# Designing an antibody Fv against a Streptococcus equinus protein

The target is an NAD(P)-binding domain-containing protein from Streptococcus equinus: MANISIFGKGNMAQALKARYEEAGNTVTLIGHEADALLGEIVILAVPYPAVDDILSKYASALNGKIVVDITNPLDFNTLCQL

The starting design, numbered sequentially along each chain: VH: QVQLQQSGAELVKPGASVKLSCKASGYDFKWYYNQWVKQRPGQGLEWIGEIWPVIGEINYNQKFKGKATLTVDTSSSTAYMQLSSLTSEDSAVYYCANHPQKNSYWGQGTTLTVSS VL: DVVMTQTPLSLPVSLGDQASISCRSSQSVQLNTNSDALHWYLQKPGQSPKLLIYKASNRASGVPDRFSGSGSGTDFTLKISRVEAEDLGVYFCSQDYGVVSTFGGGTKLEIK

In silico complex, binder last:
């Protein structure tokens, strides 16, 4: 049971939300709720150039969180095993 | 103050393309979806699509794929919508909108008239 | 896509009346136990739509407390406790539950 934040609301974000909610997690999509509190796991389903912008804006809020970049195969495999 | 200023009315011929603009001010433009909505008289509101500038995510209503192309220029805080292969069915008022700060802000609308 | 059905299409009222507008979605738009992706707008003649209610029951900033929203899942209601002249126009519900947002067909609130 974890609080998961996903950046985006498109098809991939919706599919991940559905999968993790079915497993009993709470999922928030960050795109409509840009000011929302971040969960303990933060999934970056974003193009590589946007990663720096997100890390800059959320630097303080990301302290102590698990950050997963789904374009990174190692991060994605880890998240799938959770 | 949040403000969305849309480009002026357009009168164009069938088969042409047009690019409508929506200039934002009063909030951090790249962190909120910019949405586009079509309104024909008597047909209500149709959501066309949205673009989230910070990540470049674009979501389209399937009805408007191939008709509408959404882009942004973050340096000028401006969103654009290009409509291609215009027909009389594209004659409408087009709104841009976004939802910063737990509210909803809409531009004044741009009237597009497609006429021979 | 989620089809939003509003009733009635036209709602004639006298000033001071209570008004009630229904919005039904073709599938649940519930996000969680206390949150639905359902919003209400008012469009006055010649104006852009303005948000009245977000997430089913929350009044947007500056919206008078005579407006209230209720419902969950697939059935939603907007109520106006005492209609004033400034409330006349077309009311739309909308959903943004999924990738594609959709609007109801609108309800025209007008003086009978």
């Amino acid at each position: 049971m974890a609080n998961i934040s996903i950046f985006g609301k498109g098809n991939m974000a919706q599919a991940l939300k559905a999968r993790y909610e079915e497993a009993g997690n709470t999922v928030t999509l960050i795109g409509h709720e840009a000011d929302a509190l971040l969960g303990e796991i933060v999934i970056l389903a974003v193009p590589y150039p946007a990663v720096d912008d997100i890390l800059s804006k959320y630097a303080s809020a990301l302290n102590g969180k698990i950050v997963v970049d789904i374009t990174n195969p190692l991060d994605f495999n880890t998240l799938c095993q959770l | 103050q949040v403000q969305l200023q849309q480009s002026g009315a357009e009168l164009v011929k069938p088969g042409a393309s047009v690019k409508l603009s929506c200039k934002a001010s009063g909030y951090d433009f790249k962190w909120y979806y910019n949405q586009w909505v079509k309104q024909r008289p008597g047909q209500g509101l149709e959501w066309i699509g949205e673009i989230w500038p910070v990540i470049g995510e674009i979501n389209y209503n399937q009805k408007f794929k191939g008709k509408a192309t959404l882009t942004v220029d973050t340096s000028s805080s401006t969103a654009y919508m290009q409509l291609s292969s215009l027909t009389s069915e594209d004659s409408a008022v087009y709104y841009c909108a976004n939802h910063p700060q737990k509210n909803s802000y809409w531009g004044q609308g741009t009237t597009l008239t497609v006429s021979s | 896509d989620v089809v939003m059905t509003q009733t009635p299409l036209s709602l004639p009222v006298s000033l001071g009346d209570q008004a009630s507008i229904s919005c039904r979605s073709s599938q649940s738009v519930q996000l969680n136990t206390n949150s639905d992706a359902l919003h209400w707008y008012l469009q006055k003649p010649g104006q852009s739509p303005k948000l009245l209610i977000y997430k089913a029951s929350n009044r947007a900033s500056g919206v008078p407390d005579r407006f209230s929203g209720s419902g969950s899942g697939t059935d939603f209601t907007l109520k106006i406790s005492r209609v004033e002249a400034e409330d006349l126009g077309v009311y739309f519900c909308s959903q943004d539950y999924g990738v594609v947002s959709t609007f109801g067909g609108g309800t025209k609130l007008e003086i009978k």

All structures and binding effects here are computed predictions, and experiments could show something different.

## Trial 1: CDR-H3 and CDR-L1

Would a variant with heavy-chain Gln101→Asn and light-chain Leu31→Asp bind less well than the starting design?

Result: No, it is predicted to bind better, and becomes the working design. The start has no reliable placement on the target, whereas this variant does. Neither new residue makes a lasting target contact, so the benefit may be indirect and cannot be assigned to either.

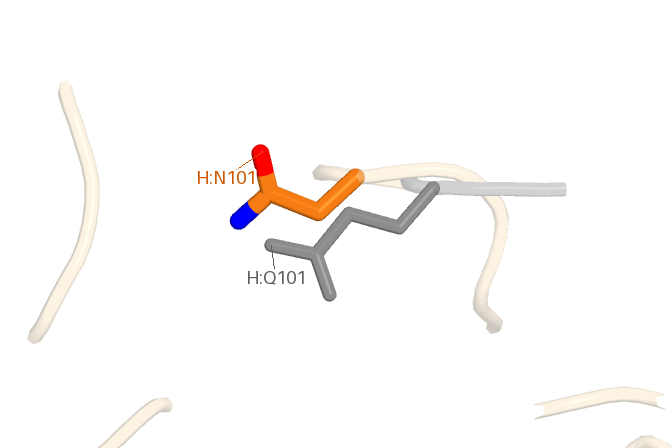
Heavy-chain Gln101→Asn, with the old side chain gray, the new one orange and no target residue (otherwise blue) near enough to draw. Each close-up shows one of several predicted models, with close polar atoms joined by dashes; some don't hold up in repeat predictions, and the text doesn't count them.

## Trial 2: CDR-L3

Does light-chain Asp96→Phe leave binding unchanged?

Result: No, predicted binding goes down. Asp96 grazes the target's Lys9 and His32, while the variant cannot be placed reliably. A small acid probably suits these polar neighbors better than a bulky hydrophobic ring.

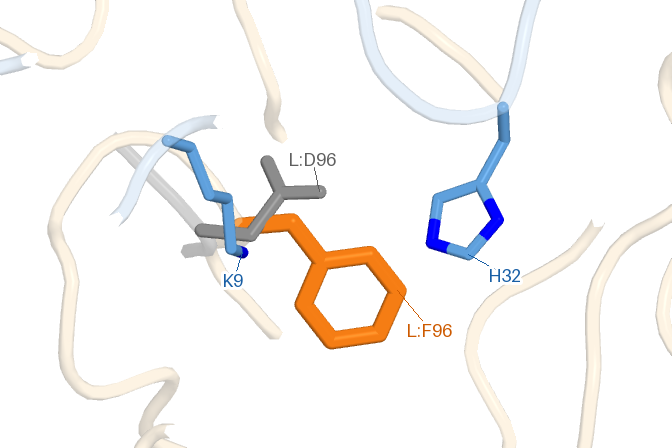
Light-chain Asp96→Phe beside target Lys9 and His32.

## Trial 3: CDR-H2

Is heavy-chain Ile55→Pro expected to increase affinity?

Result: No, a decrease is expected. Ile55 rests on the target's hydrophobic Val46 and Ala50; with proline, the docking becomes uncertain. Proline's shorter reach and constrained backbone may spoil that fit.

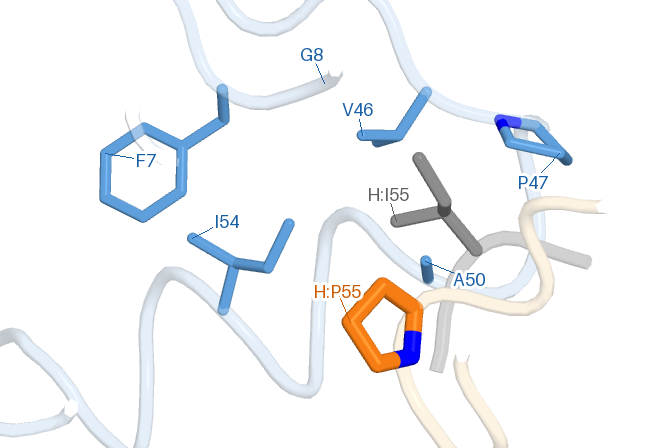
Heavy-chain Ile55→Pro near target Val46, Pro47 and Ala50.

## Trial 4: CDR-L1

Is the effect of light-chain Gln30→Leu on affinity positive, negative or null?

Result: Essentially null in the prediction, so the working design stays. Neither side chain holds a contact with the target, which may explain the tolerance. Elsewhere, heavy-chain Glu57 gains packing against target Gly8, without evident benefit.

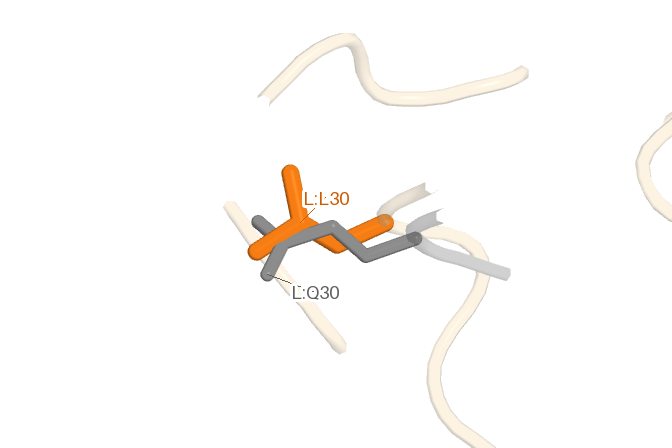
Light-chain Gln30→Leu, with no target residue near enough to draw.

## Trial 5: CDR-H1

Would the heavy-chain Asp28→Asn variant bind less well than the working design?

Result: Yes, it is predicted to bind less well. Asp28 only brushes target Lys57, yet its neutral counterpart leaves the complex without a dependable arrangement. The two are similar in size, suggesting that the negative charge matters.

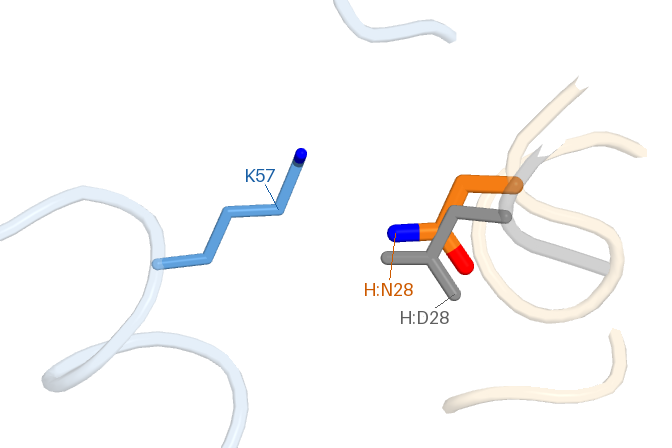
Heavy-chain Asp28→Asn beside target Lys57.

## Trial 6: CDR-H2

Does heavy-chain Val54→Trp leave binding unchanged?

Result: No, predicted binding drops sharply. Val54 sits against Asp53 on a target helix, and no clear binding mode emerges with tryptophan. The large ring probably lacks room there.

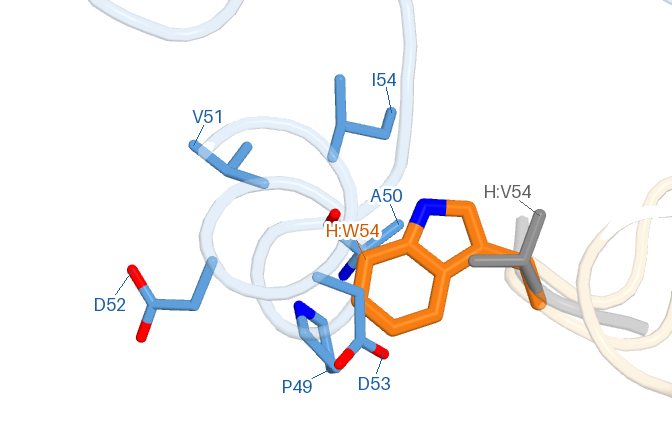
Heavy-chain Val54→Trp, laid onto the earlier pose, near target Ala50, Asp53 and Ile54.

## Trial 7: CDR-H1 and CDR-H2

Are heavy-chain Asp28→Ser and Glu57→Tyr together expected to increase affinity?

Result: No, a decrease is expected. Asp28 lies near target Lys57, and Glu57 hydrogen-bonds to the backbone of target Lys9 and Gly10. Without these two acids the docking is unresolved, and either loss could be responsible.

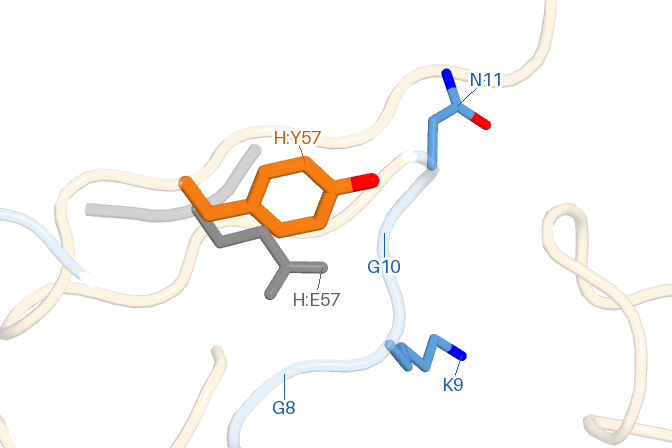
Heavy-chain Glu57→Tyr, laid onto the earlier pose, near target Gly8, Lys9 and Gly10.

## Trial 8: CDR-H1

Is the effect of heavy-chain Trp31→Ile on affinity positive, negative or null?

Result: Strongly negative, by prediction. Trp31 spreads across the target's helical Asp53, Ile54, Lys57 and Tyr58, while the isoleucine variant finds no convincing position. Hydrophobicity alone seems insufficient without the broad ring.

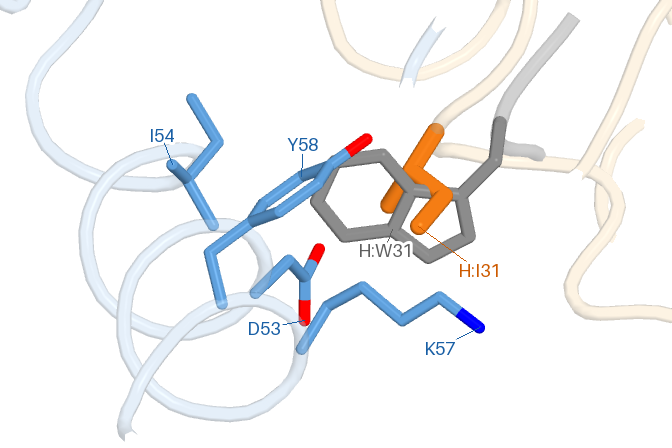
Heavy-chain Trp31→Ile against target Asp53, Ile54, Lys57 and Tyr58.

## Trial 9: CDR-H1 and CDR-L3

Would a variant with heavy-chain Lys30→His and light-chain Val99→Trp bind less well than the working design?

Result: Yes, much less well in the model. Lys30 forms a salt bridge with target Asp53, and Val99 fits against target Gly10 and Gln14. The variant has no trustworthy placement. Histidine is shorter and mostly uncharged, and tryptophan may crowd the site, but their effects cannot be separated.

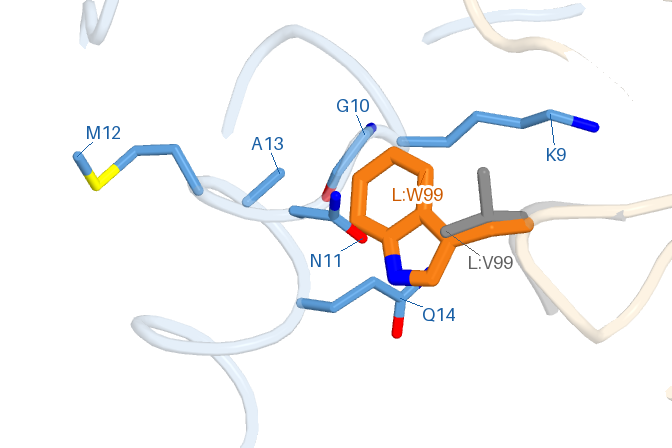
Light-chain Val99→Trp, laid onto the earlier pose, near target Gly10, Asn11 and Gln14.

## Trial 10: CDR-H2

Does heavy-chain Ile55→Trp leave binding unchanged?

Result: Yes, predicted binding is about the same, and Ile55 stays. Tryptophan keeps the packing on target Val46 and Ala50 and adds Pro47. Heavy-chain Tyr32 gains a hydrogen bond to target Asp35, but heavy-chain Glu57 loses its bond to the Lys9 backbone. Light-chain Asn32 trades a hydrogen bond with target Glu21 for packing there and a bond to the Asn25 backbone. Gains and losses may cancel.

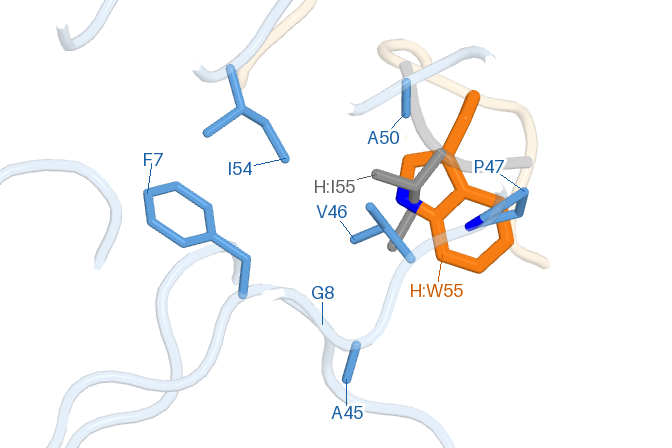
Heavy-chain Ile55→Trp near target Val46, Pro47 and Ala50.

## Trial 11: CDR-H2

Is heavy-chain Trp52→Tyr expected to increase affinity?

Result: Yes, a large increase is expected, and this becomes the working design. Tryptophan touches target Phe7, Gly8, Ile30 and Gly31; tyrosine keeps only the glycines. Light-chain Asp96 gains a backbone hydrogen bond to target His32, light-chain Asn32 shifts as in trial 10, and heavy-chain Val54 leaves target Asp53. Glycines allow close approach, so the smaller ring may let the surrounding loops seat better.

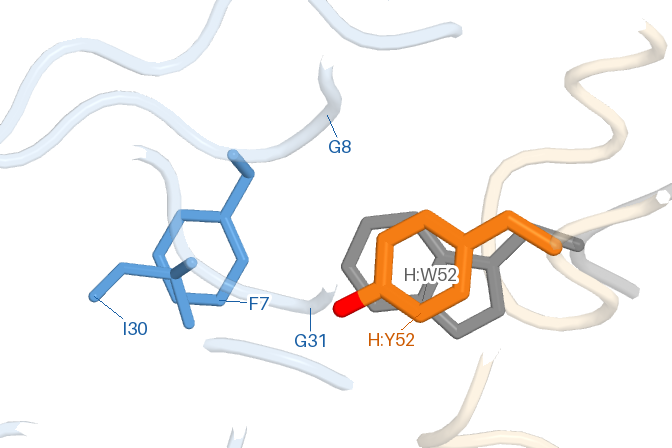
Heavy-chain Trp52→Tyr near target Phe7, Gly8, Ile30 and Gly31.

## Trial 12: CDR-H3 and CDR-L3

Is the combined effect of heavy-chain Asn101→Arg and light-chain Val99→Asp on affinity positive, negative or null?

Result: The predicted effect is negative. Neither residue at heavy-chain 101 engages the target steadily. Val99 packs on target Gly10 and Gln14 and hydrogen-bonds through its backbone to Lys9, whereas aspartate merely skims Lys9, Asn11 and Gln14. Light-chain Gly98 also loses its bond to Lys9, though heavy-chain Glu57 gains packing nearby. A loosened CDR-L3 is plausible, but arginine may contribute too.

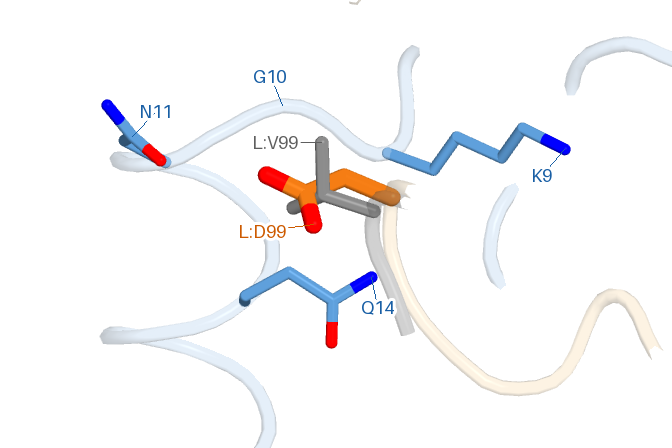
Light-chain Val99→Asp near target Lys9, Gly10, Asn11 and Gln14.

## Trial 13: CDR-H2

Would the heavy-chain Glu57→Tyr variant bind less well than the working design?

Result: Yes, predicted binding is far weaker. Glu57 hydrogen-bonds to the backbone of target Lys9 and Gly10, and tyrosine alone is enough to make the docking uncertain. A carboxylate suits a loop's exposed backbone NH groups in a way that a phenol ring probably cannot match.

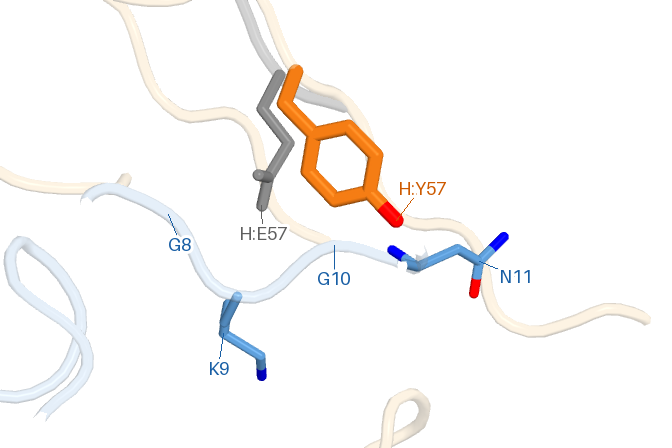
Heavy-chain Glu57→Tyr, laid onto the earlier pose, near target Gly8, Lys9 and Gly10.

## Trial 14: CDR-L3

Does light-chain Asp96→His leave binding unchanged?

Result: No, computed binding falls steeply. Asp96 packs on target His32 and hydrogen-bonds to it through both side chain and backbone. Histidine retains only the packing. Together with trial 2, this suggests a need for a compact hydrogen-bond acceptor.

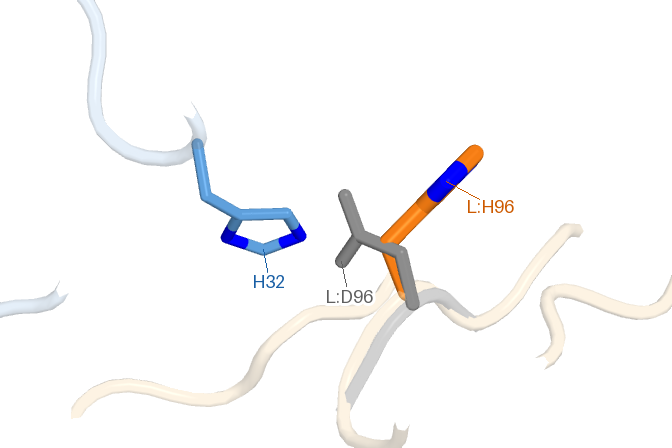
Light-chain Asp96→His beside target His32.

## Trial 15: CDR-H2

Is heavy-chain Ile55→Phe expected to increase affinity?

Result: No, a large decrease is expected. Isoleucine's fit on target Val46 and Ala50 gives way to an ill-defined complex. Size alone cannot explain this, since tryptophan is tolerated in trial 10. That design still has heavy-chain Trp52, so context may matter.

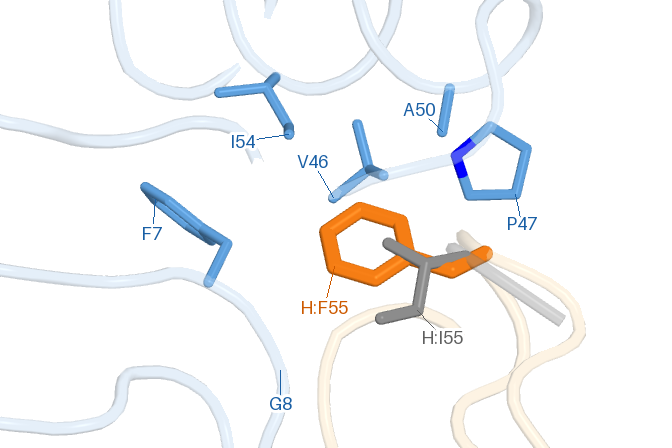
Heavy-chain Ile55→Phe near target Val46, Pro47 and Ala50.

## Trial 16: CDR-L1

Is the effect of light-chain Ala37→Tyr on affinity positive, negative or null?

Result: Positive in the prediction, and the variant becomes the working design. Alanine makes no lasting target contact, while tyrosine packs on the target's His32 and Glu33 and hydrogen-bonds to Glu33. Its reach and hydroxyl appear to outweigh heavy-chain Tyr33's lost packing on His32.

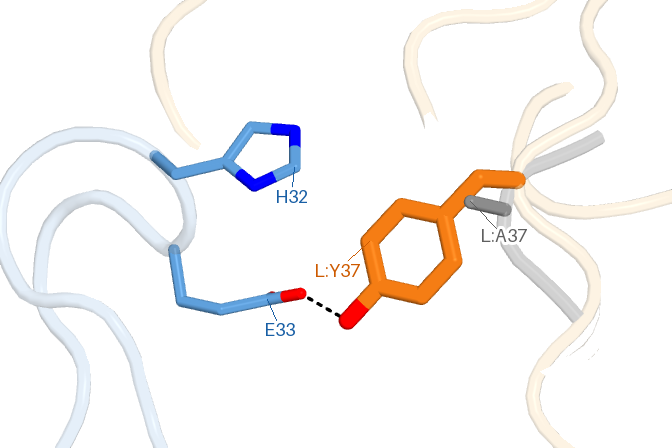
Light-chain Ala37→Tyr beside target His32 and Glu33.

## Trial 17: CDR-H2

Would heavy-chain Ile55→Pro make the present working design bind less well?

Result: Yes, much less well, as modelled. Proline keeps target Val46 but loses Ala50. In the heavy chain, Lys30 loses its salt bridge to target Asp53 and Tyr52 leaves target Gly8, while Val54 and Glu57 gain packing. Proline may reshape the loop and disturb its neighbors.

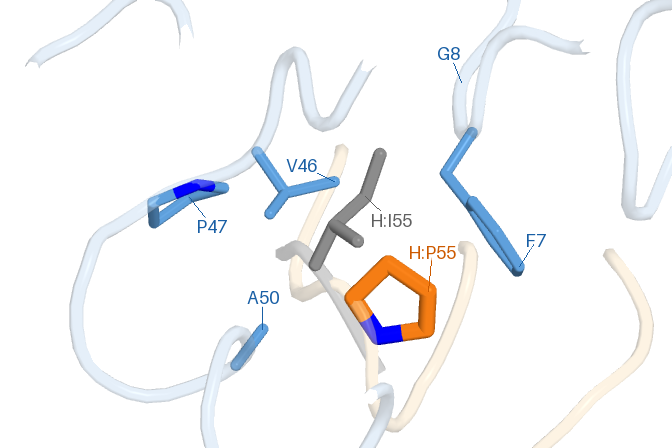
Heavy-chain Ile55→Pro near target Gly8, Val46 and Ala50.

## Trial 18: CDR-H1 and CDR-L3

Do heavy-chain Tyr33→His and light-chain Val99→Tyr together leave binding unchanged?

Result: No, predicted binding goes down sharply. Tyr33 packs on target Lys9 and Gly31 and hydrogen-bonds to the Lys9 backbone; the shorter histidine packs on and bonds to Gly31 only. Tyr99 touches target Lys9 and Gln14 but loses valine's backbone bond to Lys9 and its packing on Gly10 and Asn11.

Heavy-chain Glu57 gains packing on Lys9, but heavy-chain Glu50 loses its own, heavy-chain Tyr52 leaves Gly8, and light-chain Asp96 loses a bond to His32. Either replacement could be unsettling this network.

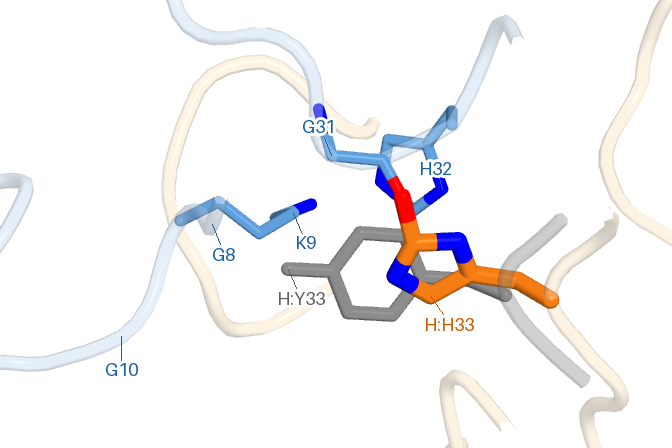
Heavy-chain Tyr33→His near target Lys9, Gly31 and His32.

## What this target wants

The best design carries heavy-chain Trp52→Tyr and Gln101→Asn with light-chain Leu31→Asp and Ala37→Tyr. It is predicted to bind far better than the start, with moderate confidence in its interface.

Final design: VH: QVQLQQSGAELVKPGASVKLSCKASGYDFKWYYNQWVKQRPGQGLEWIGEIYPVIGEINYNQKFKGKATLTVDTSSSTAYMQLSSLTSEDSAVYYCANHPNKNSYWGQGTTLTVSS VL: DVVMTQTPLSLPVSLGDQASISCRSSQSVQDNTNSDYLHWYLQKPGQSPKLLIYKASNRASGVPDRFSGSGSGTDFTLKISRVEAEDLGVYFCSQDYGVVSTFGGGTKLEIK

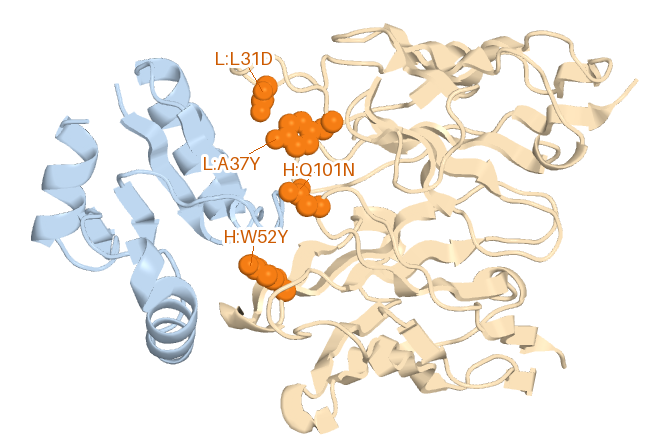
The final complex, with the target pale blue, the binder pale orange and side chains that differ from the start as orange spheres.

Around the target's Gly8–Lys9–Gly10 loop, the predictions favor heavy-chain Tyr52 against the glycine surface and Glu57 bonding to the backbone. Heavy-chain Glu50 forms a salt bridge with Lys9, which heavy-chain Tyr33 and the backbones of light-chain Gly98 and Val99 also hydrogen-bond.

On the target's helical face, they favor the broad ring of heavy-chain Trp31, flanked by Asp28 and Lys30 pairing with target Lys57 and Asp53. Heavy-chain Ile55 covers target Val46 and Ala50.

At target His32 and Glu33, they favor polar light-chain partners: a small acid at 96 and tyrosine at 37, with Lys55 forming a salt bridge to Glu33.

In the heavy chain, the predictions argue against neutralizing Asp28, shrinking Trp31, or placing tryptophan at 54, proline or phenylalanine at 55, or tyrosine at 57. In the light chain, they disfavor rings at 96 and suggest keeping Val99, although it is only ever replaced alongside another residue.